Designing a minibinder against a bacterial putative restriction endonuclease domain-containing protein

Target sequence: MSWQVKHYYTPEEYLALECQTDTKSEYFAGEIFAMVGASPAHNLIVANMIGELRQQLKGRPCRVYANDQRVKVSPTGLYTYPDIVVTCGDERFDENDRDTLLNPRVIIEVLSKTTESYDRGEKFEHYRSLDTLVEYLLVAQERPHLEHYRRHPDGQWLFSDASGLEAVIEFPAIDCRLVLAEVYDKVPLETEGPGHPPPVG

Starting binder sequence: RRRVPLVLFETLEELIEFLEQLRENGFSSADINAILISYLAIDDNYDMIRAAFDYFFENYGDLDREEFERYYRRFRGR

Predicted starting complex, target first:
């Protein structure tokens, strides 16, 4: 392996570079990380969840953002684009970059095989440092399965999960519910049997 | 797999090796295309980056030359 890190980027340099292309990059500790490739399954899951949440949040002081909303985890210095972000009440944006959100209430990540250990481990460690974040949801792409972390008033996090299309996840912090059948609607799942081609018309 | 450190390389061979390693780990041609465009924003070695694009386009296909060339001309013309 002949490659090595040659540059330390400041957050200001990262933000200046970030606006120069349509691609999205994360930033942490002087390093820029390209964010590439979302599968059709990922995109459908995000769209389904946005639709369900948007409908339920109507008329309330909460907003749901898709994956183009940059979030700064101020205590650690991570800049990232979560797949779905929910805010409630007064939003706080960075003083030096008005497009960077500081106070997410709920974050949802759609897992891929290569990122799930990061999303469960190191990325969640970043997110736990945000005192505004009260719910974190991890969504599987390959089967109807969600993993839910909810912050307790005592500072601990409660874990629960849900599997199967009939299951329901509740978000007390935003008074919303997601039925997995709606989350996975029209999503091609790995549980579809081999050798069952679509019927011809 | 969606998270790739943008390390700067001095030689074409090093850049190609890095990108080939990503491809072997499941990154698609579209992913490689997006990474090369990201390199244009942070690295002024434009000829090396274009040569890497040409290598992947010729060997694997499914890259978007029109998209890459738009960014290439934009950054090289600064």
């Amino acid at each position: 392996m002949s490659w090595q890190v040659k540059h330390y980027y400041t957050p200001e340099e990262y933000l200046a570079l970030e606006c120069q292309t349509d691609t999205k990059s994360e930033y942490f500790a002087g390093e820029i990380f390209a964010m590439v490739g979302a599968s059709p399954a990922h995109n459908l899951i995000v769209a389904n969840m946005i639709g369900e949440l948007r409908q339920q949040l109507k008329g309330r002081p909460c907003r749901v953002y898709a994956n183009d909303q940059r979030v700064k985890v101020s205590p650690t210095g991570l800049y990232t684009y979560p797949d779905i972000v929910v805010t409630c009440g007064d939003e706080r944006f960075d003083e030096n970059d008005r497009d960077t959100l500081l106070n997410p209430r709920v974050i949802i990540e759609v897992l891929s095989k290569t990122t799930e250990s990061y999303d469960r481990g190191e990325k969640f460690e970043h997110y736990r440092s945000l005192d505004t974040l009260v719910e974190y949801l991890l969504v599987a792409q390959e089967r109807p399965h969600l993993e839910h972390y909810r912050r307790h008033p005592d500072g601990q996090w409660l874990f629960s999960d849900a599997s199967g299309l009939e299951a329901v996840i509740e978000f007390p912090a935003i008074d919303c519910r997601l039925v997995l059948a709606e989350v996975y609607d029209k999503v091609p799942l790995e549980t579809e049997g081999p050798g069952h081609p679509p019927p011809v018309g | 797999r969606r998270r790739v450190p943008l390390v700067l390389f001095e030689t074409l061979e090093e850049l190609i090796e890095f990108l080939e390693q990503l491809r072997e780990n499941g990154f698609s041609s579209a992913d490689i295309n997006a990474i090369l465009i990201s390199y244009l924003a942070i690295d002024d070695n434009y000829d090396m980056i274009r040569a890497a694009f040409d290598y992947f386009f010729e060997n694997y296909g499914d890259l978007d030359r029109e998209e890459f060339e738009r960014y290439y001309r934009r950054f090289r013309g600064r």

Every structure and every effect on binding described here is computed, reflecting how a structure prediction model judges the interface, and none is measured.

Variant 1. With F27H and I35R in the starting binder, predicted affinity is far lower. Both original side chains rest against the target's V36, and the variant cannot be placed on the target reliably. Polar or charged replacements probably suit that greasy spot poorly, though their effects cannot be separated.

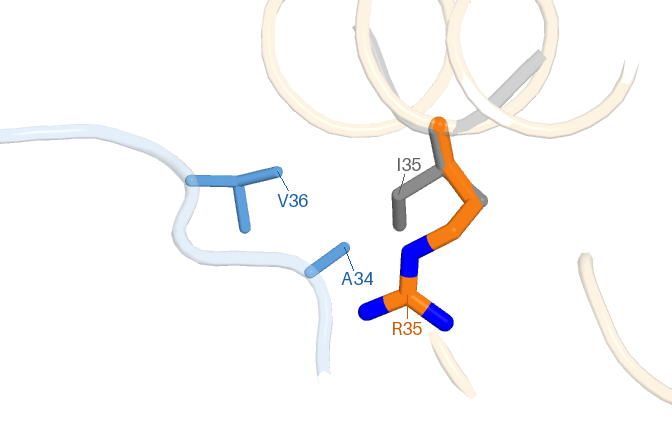
I35R near target A34 and V36, with the variant laid onto the earlier pose (old side chain gray, new one orange, target residues blue). The close-ups each come from a single predicted structure, whose polar contacts are dashed; the discussion ignores those that don't recur across predictions.

Variant 2. V7L, A41D and F75Y leave the binder far behind in the prediction. L7 only grazes target Q4, while Y75 gives up the phenylalanine's close fit against target Q20 and T21. D41 reaches T21, but the binder's Y71 loses its hold there. Bringing a charge and a hydroxyl into this patch may disturb its packing.

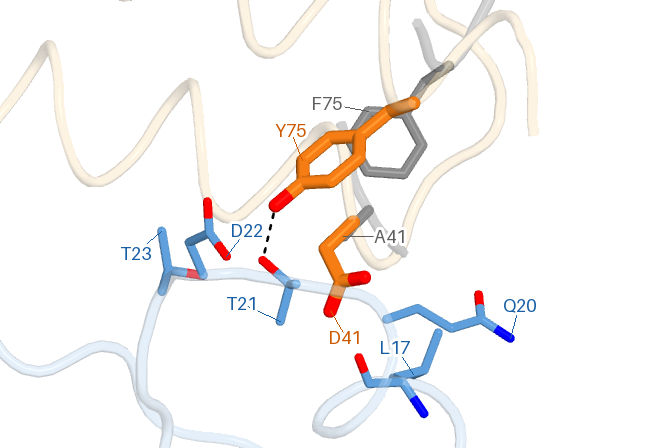
A41D and F75Y beside target L17, Q20, T21, D22 and T23.

Variant 3. R2Q and L6F make predicted affinity much lower. The original residues flank a short binder strand, forming backbone hydrogen bonds with target V36 and I32, respectively. The variant has no dependable modelled position. One possibility is that the bulkier ring at position 6 upsets the strand pairing.

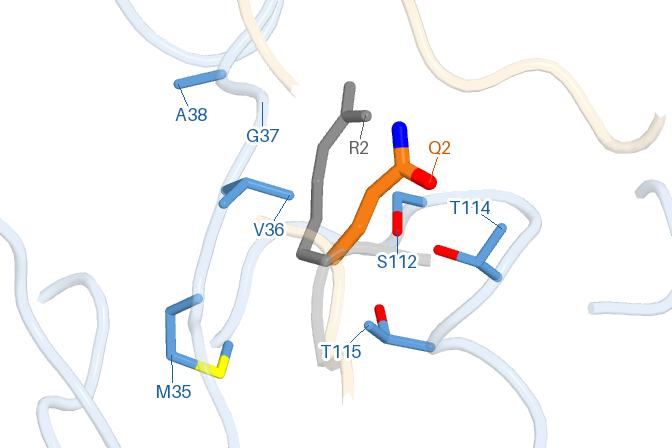
R2Q with target M35 through A38, S112, T114 and T115.

Variant 4. The pair L8M and F9Y comes out behind in the prediction. M8 lies against target K6 instead of H7, Y9 loses the phenylalanine's contact with target W3, and the binder's V7 leaves target Q4. Even conservative substitutions seem able to unsettle this loop.

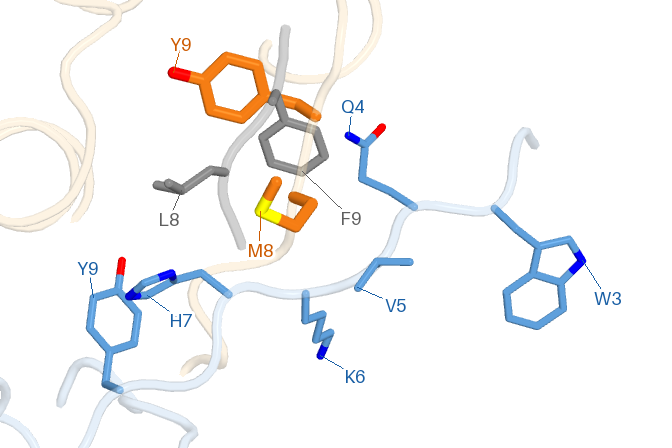
L8M and F9Y alongside target W3 through H7 and Y9.

Variant 5. R1Y with I37Q leaves predicted affinity about the same. Where the arginine only skims the target, Y1 settles against M35, V36, A38 and H42 and hydrogen-bonds to N67. However, Q37 loses the isoleucine's contact with target T21, as does the binder's Y71. The gain and loss may cancel, and the starting binder remains the best design so far.

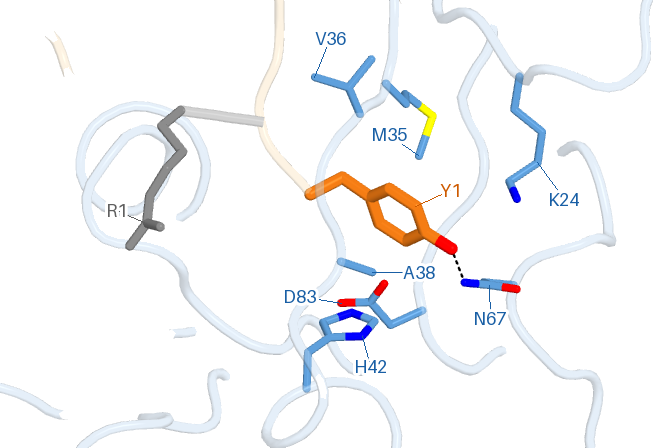
R1Y among target K24, M35, V36, A38, H42, N67 and D83, with the old binder laid onto the new pose.

Variant 6. Predicted affinity is lower with L6K and L8I. K6 keeps the backbone bond to target I32 and adds a hydrogen bond to target S25, while I8 still meets target H7. The binder's S38 loses its bond to target T23, but other contacts appear, so the cause is unclear.

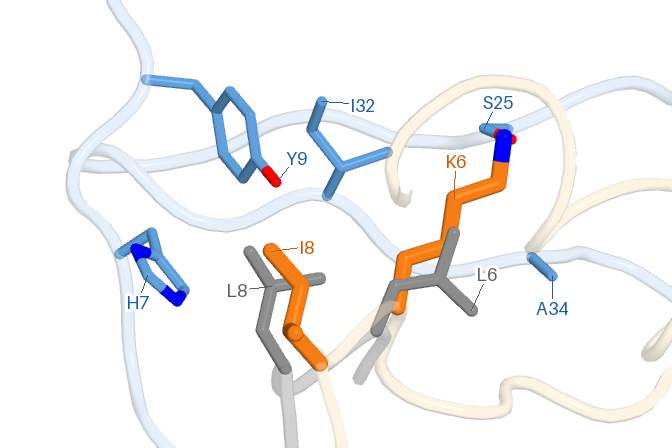
L6K and L8I with target H7, Y9, S25, I32 and A34.

Variant 7. V7Y and I37L make no real difference to the prediction. Y7 meets target Q4 as the valine does, suggesting room for a ring. L37 and the binder's Y71 both slip off target T21, a loss perhaps offset by a new salt bridge from binder R1 to target D83. Neither substitution is kept.

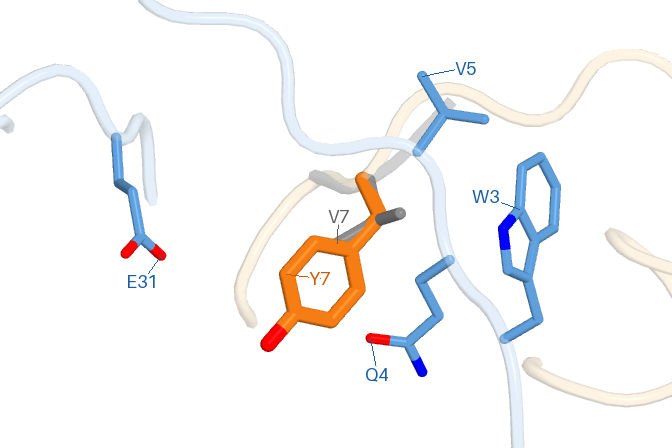
V7Y near target W3, Q4, V5 and E31.

Variant 8. R3N and P5E put the binder behind in the prediction. R3 forms a salt bridge with target E26, lies against F33 and Y118, and hydrogen-bonds to Y118. The shorter, neutral N3 manages only a hydrogen bond to E26. E5 gains a salt bridge with target K6 but sits near the like charge of target E31. Lost reach and charge at position 3 plausibly contribute.

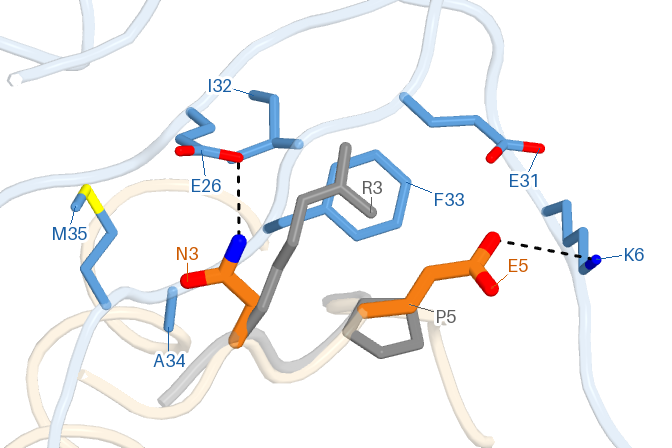
R3N and P5E with target K6, E26 and E31 through M35.

Variant 9. With R3D and E10G, predicted affinity is far lower, and the binder has no reliable placement. E10 has no consistent target contact to lose, whereas D3 swaps the partner of target E26 for a like charge. Repulsion is a likely explanation, though glycine could also loosen the loop.

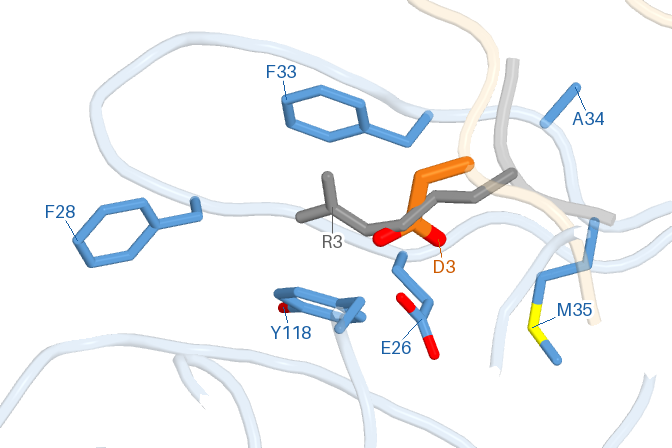
R3D near target E26, F28, F33, A34, M35 and Y118.

Variant 10. R2A, Q21I and I35R come out far behind in the prediction. The binder's Q21 is away from the interface, but its R2 and I35 both lean on target V36. As in variant 1, a design carrying I35R cannot be positioned with confidence, which casts suspicion on that charge without isolating it.

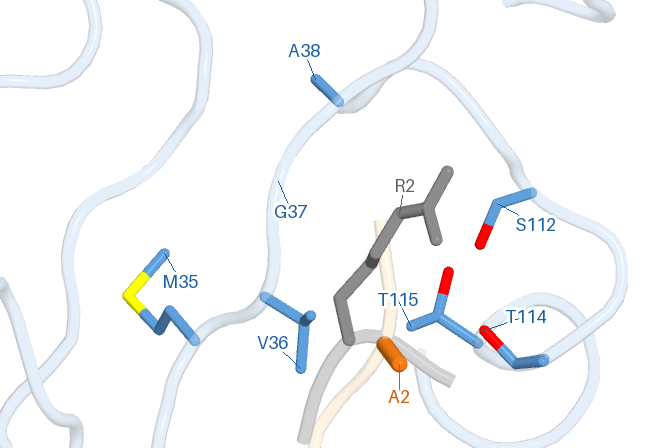
R2A with target M35 through A38, S112, T114 and T115.

Variant 11. R2I, L6Y and D31T also give much lower predicted affinity, with no trustworthy bound arrangement. The original D31 touches target V36 and hydrogen-bonds to the backbone of G37, while R2 and L6 pair with the target's strand. All of these anchors change together, so the cause stays open.

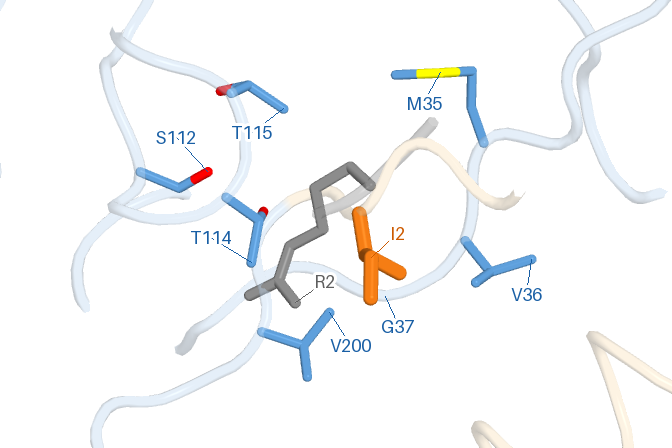
R2I with target M35, V36, G37, S112, T114, T115 and V200.

Variant 12. With A34T and I42V, predicted affinity is higher. T34 fits against target T23 and V36, which the alanine hardly reaches. V42 retains contact with target L17 and gains a backbone hydrogen bond to target Y9. A little more bulk at one site and a little less at the other may seat this binder helix better. Both substitutions carry forward in the new best design so far.

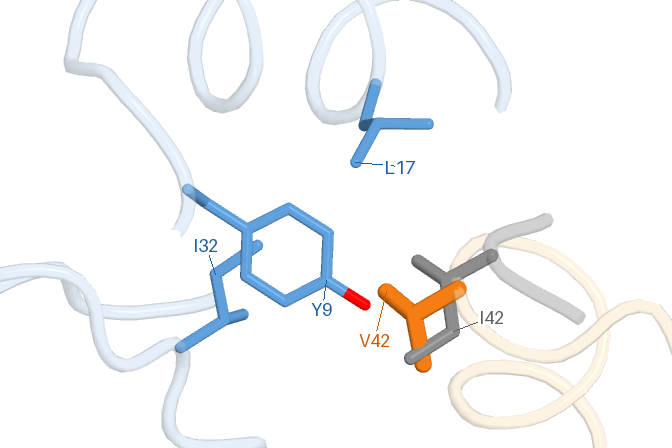
I42V beside target Y9, L17 and I32.

Variant 13. Against that design, E10N and D31L fall far behind in the prediction. N10 gains a hydrogen bond to the backbone of target W3. L31 touches target V36 and G37 but cannot make the aspartate's bond to the G37 backbone, and binder R2 loses a bond to target T114. Nonpolar contact seems a poor trade for these polar links.

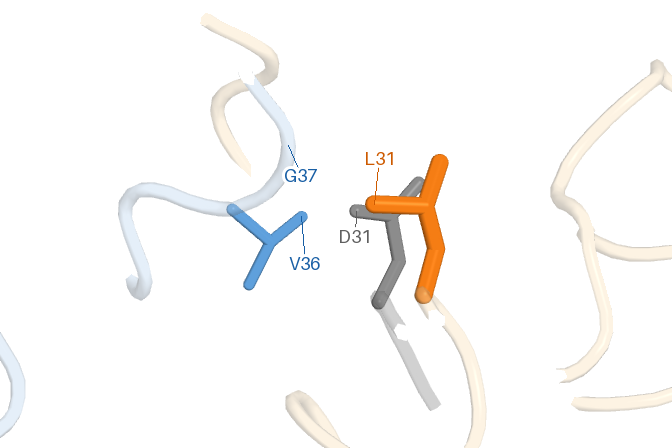
D31L next to target V36 and G37.

Variant 14. R2S, V7I and E67R come out ahead in the prediction. The binder's small S2 preserves both the backbone pairing with target V36 and the hydrogen bond to T114. I7 meets target Q4, whereas V7 in the preceding best design meets W3. R67 forms a salt bridge with target D22, where the glutamate has no lasting contact, and binder I37 regains target T21. The charge reversal is an appealing explanation, but is not tested alone. All three substitutions join the best design so far.

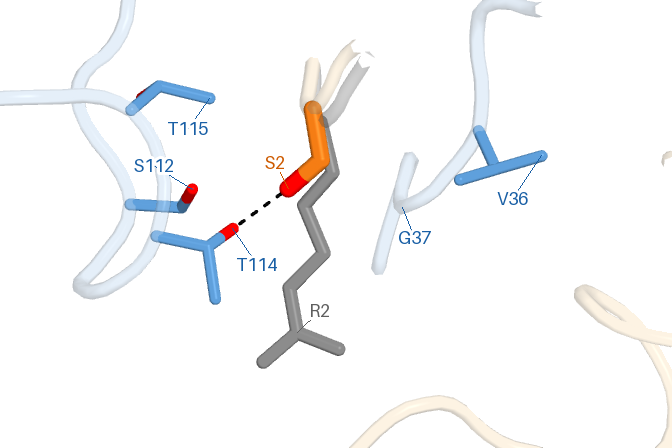
R2S with target V36, G37, S112, T114 and T115.

Variant 15. Predicted affinity is lower with S2D, R3K and Y71R. D2 adds hydrogen bonds to target S112 and T115, and K3 keeps the arginine's partners. R71 forms a salt bridge with target D22 but loses the tyrosine's contact with T21, while binder R67 loses its own bridge to D22. The arginines may be competing for the same acid.

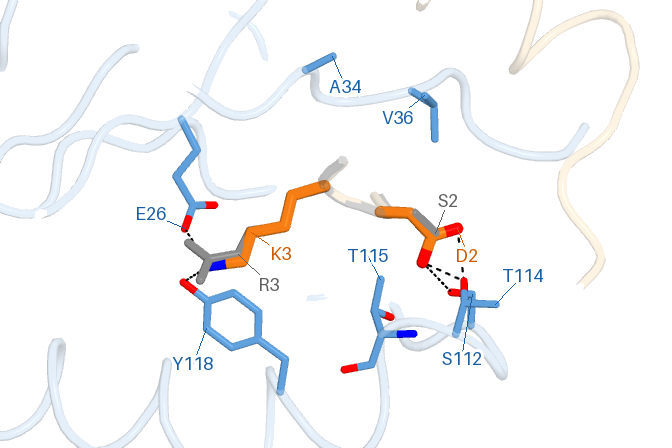
S2D and R3K with target E26, A34, V36, S112, T114, T115 and Y118.

Variant 16. V4Q and E14L leave predicted affinity far lower. The binder's Q4 keeps the backbone bond to target A34, and L14 gains contact with target W3. Binder R1 leaves target H42 and approaches the positive K24. These shifts hardly explain so large a drop, although valine generally favors a strand more than glutamine does.

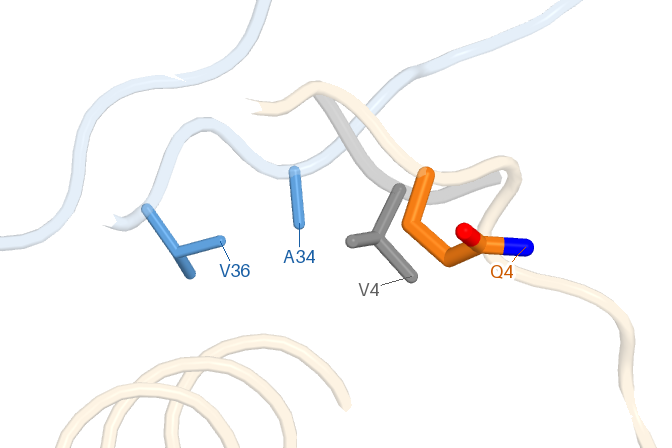
V4Q beside target A34 and V36.

The best design overall is variant 14, which carries R2S, V7I, A34T, I42V and E67R. It has a confidently modelled interface and comes out far ahead of the starting binder in the prediction.

Final binder sequence: RSRVPLILFETLEELIEFLEQLRENGFSSADINTILISYLAVDDNYDMIRAAFDYFFENYGDLDRERFERYYRRFRGR

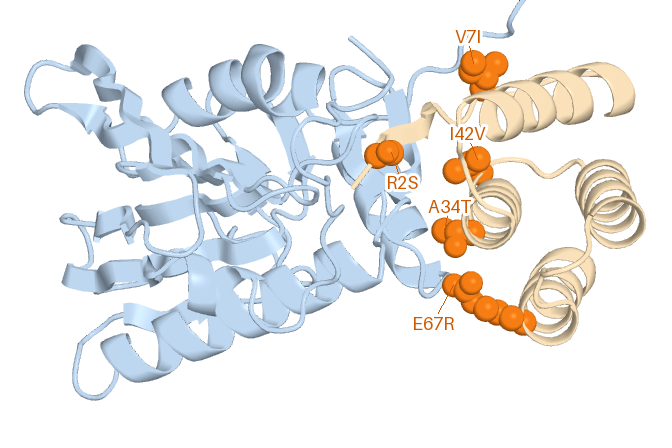
The final complex, with the target pale blue, the binder pale orange and side chains that differ from the start as orange spheres.

What does this target want? The predictions favor a binder strand whose positions 2, 4 and 6 pair through the backbone with target V36, A34 and I32. Serine is enough at position 2, with valine at 4 and leucine at 6. Position 3 appears to need a long, positive side chain that reaches target E26 and lies along F33 and Y118.

Around target V36, the predictions favor nonpolar F27 and I35 on the binder, a modest threonine at 34, and D31 to bond with the backbone of target G37. Along target Q20 through T23, they favor the binder's I37, S38, Y71 and F75, with R67 supplying a positive partner for target D22. Nearby, the binder's compact V42 bonds through its backbone to target Y9.

Since every substitution is tested alongside others, the cautions are inferences. The predictions argue against an acid at binder position 3, arginine at 35, aromatic rings at 6, and giving up D31 or Y71. They also show that extra contacts alone do not ensure higher predicted affinity.